# Interface mutations in a nanobody designed against a PqqD family protein

The target is a PqqD family protein from Eubacteriales: MKIKNGFVMKEVAGSNVVVKVCGNVDFDSMMTLNESAAILWKKLEDGADFAQLIETLLTEYETNRKTAEKDVLVFVKKLEDAGILE

The starting binder is a nanobody (VHH): QVQLQESGGGLVQAGGSLRLSCAASGSTLSDFITGWYRQAPGKEREFVATILSGGRTFYADSVKGRFTISRDNAKNTVYLQMNSLKPEDTAVYYCAVLEVSDDDSDDGYEYWGQGTQVTVSS

Predicted complex (target, then binder):
């Protein structure tokens, strides 16, 4: 799994914001990411599989595998639905 | 309320195949994350496979290349095709759905089926 070319995340006013850049910035495509989602986004920029994303959350937070799996599934679904993956 | 009914479990010889079905009522599965989980005796329930609304699938490493999850939206049913079965695949298999809110709350609901027994003999 990898973020498609043309999507960037940047910090705006203390928030992590994803925008589409297709020649020009598409301000109608803005999506805000919380801290854990931003960490997963950075992993997906380099490419990561499902197991690697789960291990990332387990390393960064005091959480269990069930919770980490659920959070990764929810996040990946958001990216898939928005057309951001691959 | 979402209701899930698993079927297709049974006894099979090692190397054999089974197809599990998870039929949903009370909701449309294409709006959910749908997955299969399993629990062997004396072990914690573990992830097997999931299918997202867009059709992207994920698998546990232990089942990659042997199991295939699919969805038939017209029948509101998710399938797990299990090939090259091994004795270690013996478990109760559960269908589960996760409902996700669109308002940035990831406080979705979990619904589980009753489970179907899969036994793989050597």
């Amino acid at each position: 799994m990898k973020i498609k070319n043309g999507f960037v995340m940047k910090e705006v006013a203390g928030s992590n914001v994803v925008v589409k850049v297709c020649g020009n910035v598409d301000f109608d495509s803005m999506m805000t990411l919380n801290e854990s989602a931003a960490i997963l986004w950075k992993k997906l920029e380099d490419g990561a599989d499902f197991a690697q994303l789960i291990e990332t959350l387990l390393t960064e937070y005091e959480t269990n595998r069930k919770t980490a799996e659920k959070d990764v599934l929810v996040f990946v679904k958001k990216l898939e639905d928005a057309g951001i993956l691959e | 309320q979402v209701q899930l009914q698993e079927s297709g479990g049974g006894l099979v010889q090692a190397g054999g195949s089974l197809r599990l079905s998870c039929a949903a009522s009370g909701s449309t599965l294409s709006d959910f994350i749908t997955g299969w989980y399993r629990q062997a005796p004396g072990k914690e329930r573990e992830f097997v496979a999931t299918i997202l609304s867009g059709g992207r699938t994920f698998y546990a490493d232990s089942v990659k290349g042997r199991f295939t999850i699919s969805r038939d939206n017209a029948k509101n049913t998710v399938y797990l095709q299990m090939n090259s079965l091994k004795p270690e695949d013996t478990a109760v298999y559960y269908c589960a759905v996760l409902e996700v809110s669109d308002d940035d709350s990831d406080d979705g609901y979990e619904y589980w089926g009753q489970g179907t027994q899969v036994t793989v003999s050597s």

The site centres on the target helix spanning Lys70 to Asp81. Binder Ile33, Thr50, Leu52, Phe58 and Val100 cover a hydrophobic strip formed by target Leu73, Val74 and Val76, flanked by salt bridges from binder Arg56 to target Glu80 and binder Glu110 to target Lys70. Numbering is sequential along each chain and follows no antibody scheme. All structures and binding effects here come from computation, not experiment.

## Arg56→Ser

Binder Arg56, in CDR2, lies against target Glu80 and pairs with its charge. With serine, predicted binding is weaker. No reliable pose emerges, but a short, neutral side chain presumably cannot replace the salt bridge.

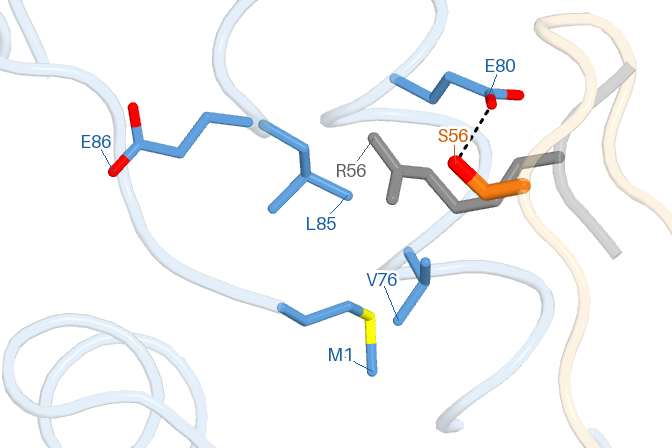
Arg56→Ser near target Met1, Val76 and Glu80, with the old side chain gray, the new one orange and target residues blue. Dashes in these pictures mark polar contacts in a single prediction; only those that persist from model to model count as bonds in the text.

## Ile33→Leu

In CDR1, Ile33 rests on target Leu73, Val74 and Lys77. Leucine leaves predicted binding about the same and is not adopted. It keeps those contacts, suggesting that either isomer fits, while binder Phe47 gains target Glu69 and Leu73.

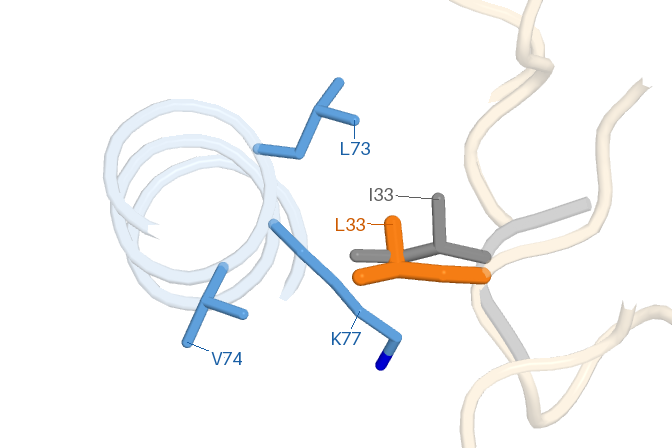
Ile33→Leu beside target Leu73, Val74 and Lys77.

## Asp104→Ser

Asp104, in CDR3, only grazes target Lys78. The serine variant is equivalent by the score, so aspartate stays. Serine finds no stable partner, which implies that the aspartate contributes little.

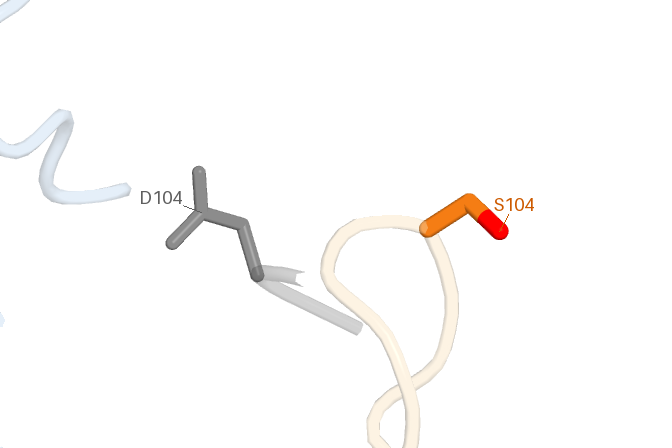
Asp104→Ser, with the old binder superimposed on the new pose and no target residue close enough to draw.

## Ile33→His, Gly54→Tyr and Asp104→Asn

Binder Ile33 sits on the hydrophobic strip, whereas Gly54 (CDR2) and Asp104 merely brush target Glu80 and Lys78, respectively. Together these mutations are expected to hurt. The variant cannot be placed confidently; polar histidine on the strip or bulky tyrosine in the loop could be responsible.

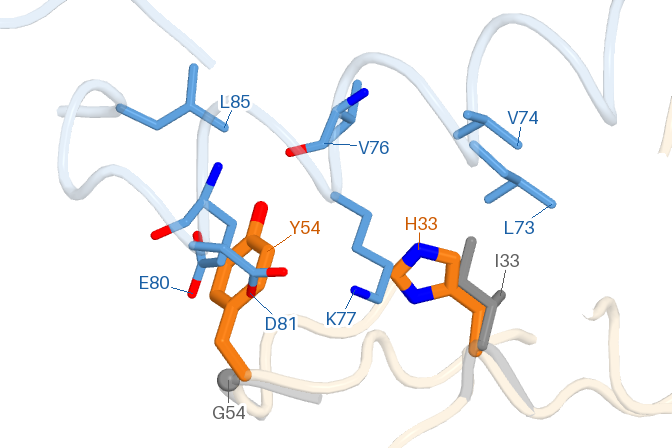
Ile33→His and Gly54→Tyr, superimposed on the earlier pose, near target Leu73, Lys77 and Glu80.

## Asp104→Trp

A large aromatic side chain replaces the aspartate at the edge of target Lys78. Predicted binding is stronger, and this variant succeeds the starting sequence as the working design. Trp104 nestles against target Met31, Phe75, Lys78 and Leu79, and the binder's Gly108 backbone gains a hydrogen bond to target Lys70. The indole probably buries nonpolar surface that neither aspartate nor serine can reach.

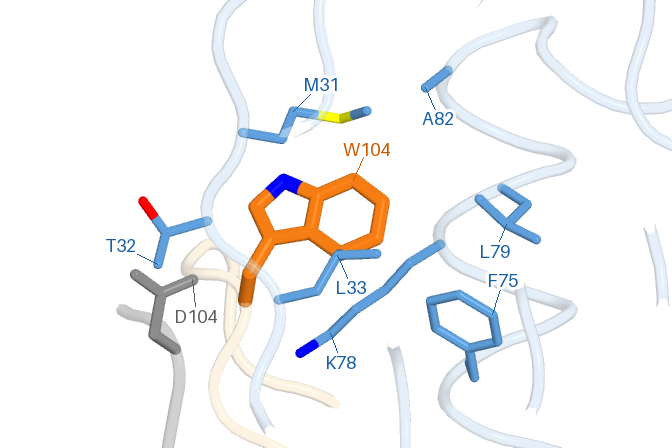
Asp104→Trp among target Met31, Phe75, Lys78 and Leu79.

## Asp106→Leu

Further along CDR3, Asp106 makes marginal contact with target Val74 and Lys78. The modelled interface improves with leucine, which joins the working design. Leu106 engages target Ala37, Asp71, Val74 and Phe75, and the binder's Ser105 gains a backbone hydrogen bond to target Asn34. The binder loses its Gly108 bond and the packing of Arg56 against target Glu80. Leucine likely helps by covering a largely hydrophobic patch and removing a negative charge near target Asp71.

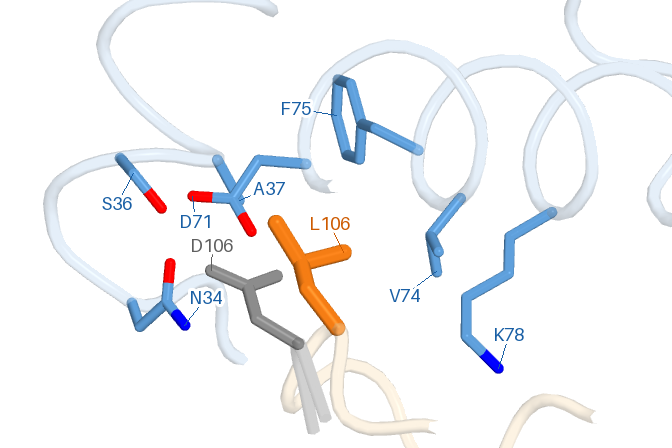
Asp106→Leu among target Ala37, Asp71, Val74 and Phe75.

## Asp31→Thr

Binder Asp31, in CDR1, skims target Lys77. Threonine makes no appreciable difference to predicted binding and is left out. Its contact is equally faint, consistent with a peripheral side chain.

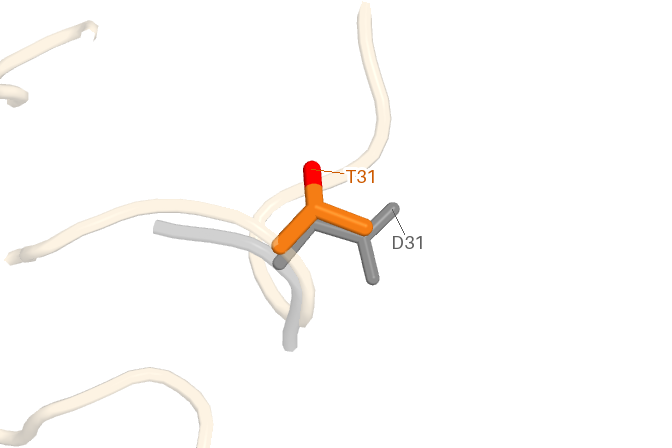
Asp31→Thr, with no target residue within drawing range.

## Ser105→Gly

This mutation removes the side chain of CDR3 Ser105, whose backbone bonds to target Asn34. The variant is a poorer predicted binder and is set aside. Gly105 bonds to target Lys78 instead, binder Asp103 forms a salt bridge with that lysine, and Trp104 reaches target Ala82. These contacts do not readily explain the decline.

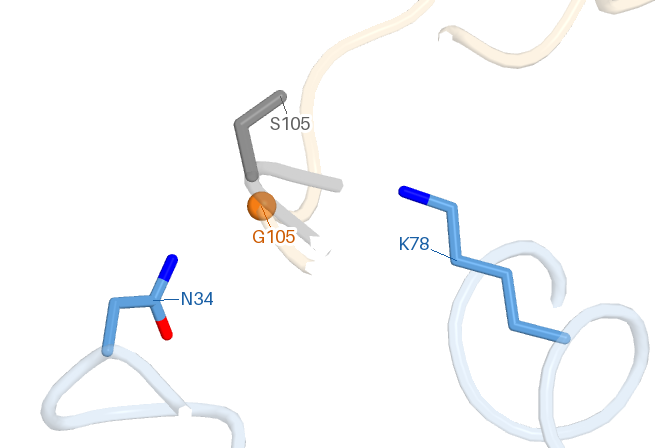
Ser105→Gly with target Asn34 and Lys78.

## Ile33→Thr, Phe58→Trp and Leu106→Arg

Binder Ile33 and Leu106 both touch target Val74, while Phe58 (CDR2) lies against target Met1, Phe50, Leu73 and Val76. Predicted binding is far weaker after the triple mutation, and no dependable pose results. Added polarity at 33, bulk at 58 and charge at 106 could each disrupt hydrophobic packing.

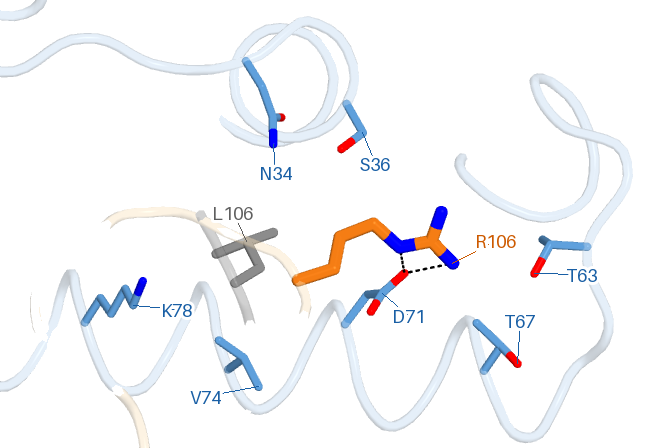
Leu106→Arg near target Asn34, Asp71, Val74 and Lys78.

## Phe58→His, Trp104→Tyr and Leu106→Asn

Binder Phe58 covers the strip around target Val76, and Trp104 and Leu106 share target Phe75. With all three replaced, the modelled interface deteriorates sharply. The pose is uncertain. Each replacement is more polar, so lost hydrophobic burial is plausible, though no single mutation can be blamed.

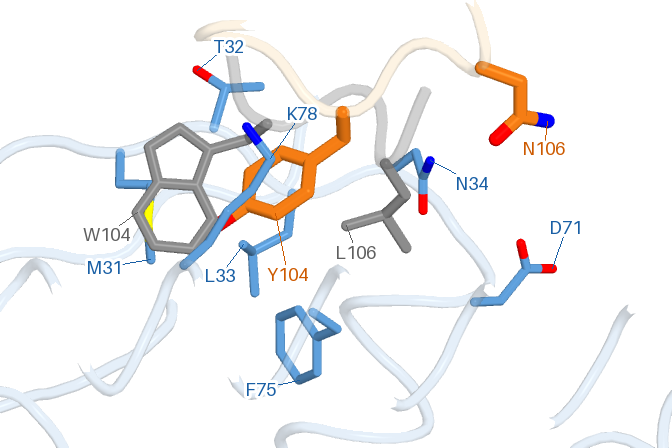
Trp104→Tyr and Leu106→Asn near target Met31, Asp71, Phe75 and Lys78.

## Thr50→Phe, Phe58→Val and Val100→Leu

In CDR2, Thr50 and Phe58 both meet target Leu73; in CDR3, Val100 meets target Val74 and Lys77. This variant is greatly inferior by the score and has no trustworthy pose. All the new side chains are nonpolar, which suggests that shape matters as well as hydrophobicity.

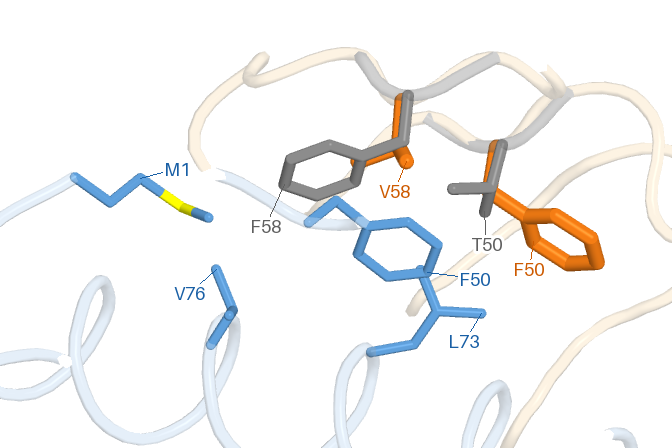
Phe58→Val and Thr50→Phe near target Met1, Phe50, Leu73 and Val76.

## Asp103→Gly, Ser105→Gly and Gly108→Ala

Within CDR3, Asp103 and Ser105 make backbone hydrogen bonds to target Lys78 and Asn34, respectively, while Gly108 has no lasting contact. The combination is expected to help, and all three mutations enter the working design.

Both new glycines bond to target Lys78 through their backbones, and Ala108 grazes target Lys70 and Val74. Binder Val100 gains target Lys78, Trp104 gains target Ala82, and Asp31 adds a backbone bond to target Lys77, although Leu98 leaves target Lys70 and Val74. Because Ser105→Gly alone is unfavorable, its effect appears to depend on its neighbours, perhaps because together they permit a different loop conformation.

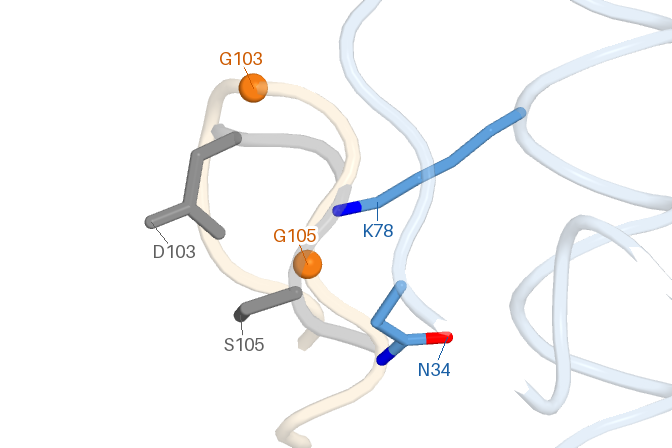
Ser105→Gly and Asp103→Gly with target Asn34 and Lys78.

## Thr28→Ser

Thr28, in CDR1, makes no persistent contact with the target. Predicted binding is essentially unchanged, and threonine remains. Serine is likewise unengaged, so the missing methyl group probably matters little.

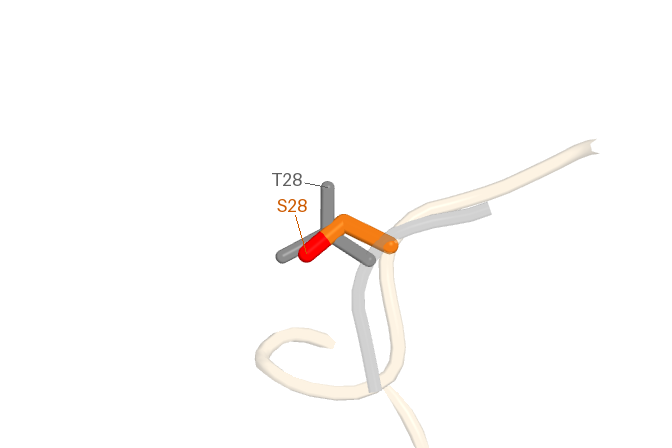
Thr28→Ser, with no target residue near enough to show.

## Ser101→Gly

The backbone of CDR3 Ser101 hydrogen-bonds to target Lys78. Glycine gives a comparable predicted binder and is not retained. The bond survives, apparently needing no help from the side chain.

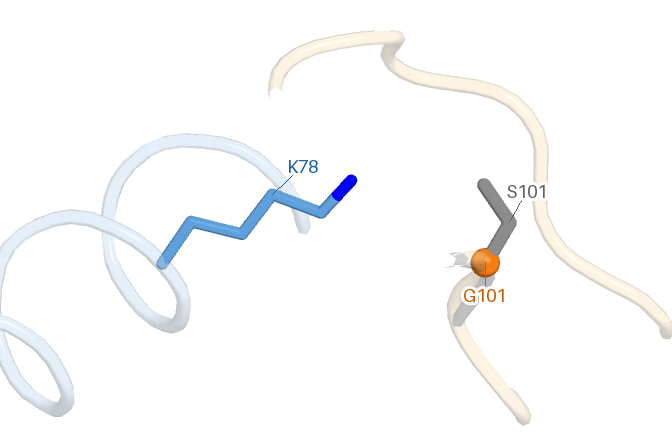
Ser101→Gly beside target Lys78.

## Leu29→Ile

Leu29, in CDR1, lacks a steady target partner. By the score, isoleucine is neutral, leaving the working design as it is. Ile29 also stays off the target, and binder Phe47 loses target Glu69 at no evident cost.

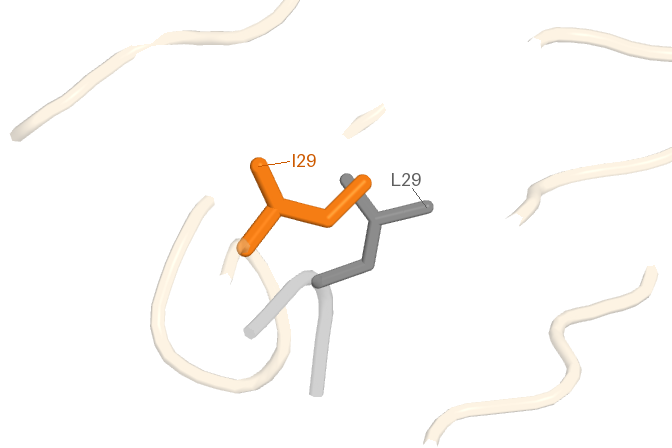
Leu29→Ile, with no target residue close enough to appear.

## Arg56→His, Val100→Gln and Leu106→Tyr

Binder Arg56 touches target Met1 and pairs with target Glu80. Val100 rests on target Val74, Lys77 and Lys78, and Leu106 occupies the patch beside target Phe75. Mutating them together weakens predicted binding.

His56 hydrogen-bonds to target Glu80 and the Glu86 backbone and touches target Leu85, while binder Leu52 and Ser53 also gain target Glu80. However, Gln100 keeps only target Val74, Tyr106 scarcely reaches target Asp71, and binder Ile33, Phe47 and Phe58 each lose some packing. The new polar contacts seemingly fail to offset these losses.

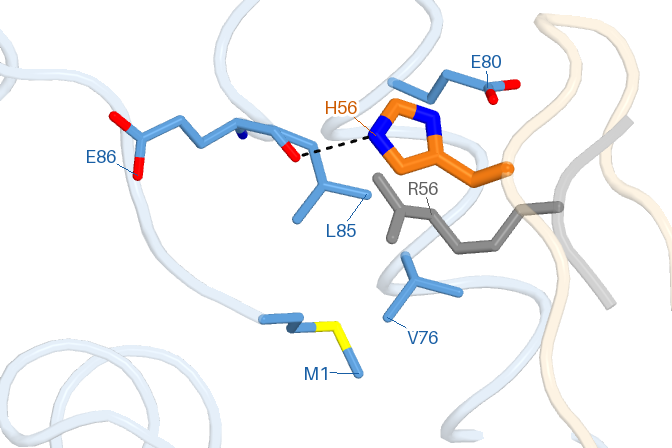
Arg56→His near target Met1, Glu80, Leu85 and Glu86.

## Leu106→Val

Valine shortens the binder side chain that contacts target Ala37, Asp71, Val74 and Phe75. The result is a much poorer predicted binder, so leucine stays. Val106 only brushes target Asn34, Val74 and Lys78. Binder Trp104 loses target Leu33 and binder Asp31 loses its backbone bond, although Glu110 recovers its salt bridge with target Lys70. Valine, branched close to the backbone, probably lacks the reach this patch requires.

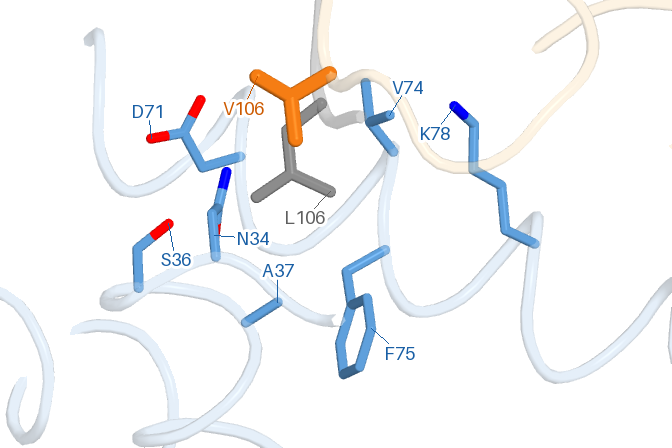
Leu106→Val near target Ala37, Asp71, Val74 and Phe75.

## The final design and the target's preferences

The best design carries Asp103→Gly, Asp104→Trp, Ser105→Gly, Asp106→Leu and Gly108→Ala. Its predicted binding is far stronger than that of the starting nanobody, with moderate confidence in the modelled interface.

Its sequence is: QVQLQESGGGLVQAGGSLRLSCAASGSTLSDFITGWYRQAPGKEREFVATILSGGRTFYADSVKGRFTISRDNAKNTVYLQMNSLKPEDTAVYYCAVLEVSDGWGLDAYEYWGQGTQVTVSS

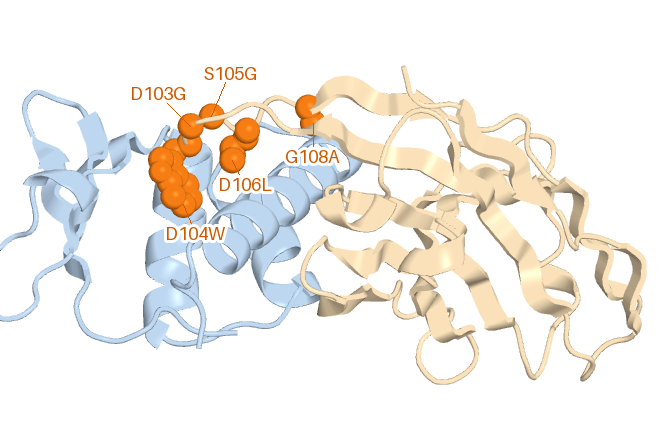
The final complex, with the target pale blue, the binder pale orange and side chains that differ from the start as orange spheres.

The predictions favor hydrophobic CDR3 anchors around target Phe75: tryptophan at binder position 104, reaching target Met31, Leu33 and Leu79, and leucine at 106, reaching target Ala37 and Val74. They also favor Gly103, Gly105 and Ala108 as a set, with the loop backbone hydrogen-bonding to target Lys78.

Elsewhere on the binder, they favor arginine at 56 opposite target Glu80, and isoleucine or leucine at 33. Keeping Phe58 and Val100 is supported only by combined mutations, while positions 28, 29, 31 and 101 tolerate the replacements tried. The predictions argue against serine at 56, glycine at 105 on its own, a shorter side chain at 106, and combinations that make the hydrophobic contacts polar or substantially reshape them.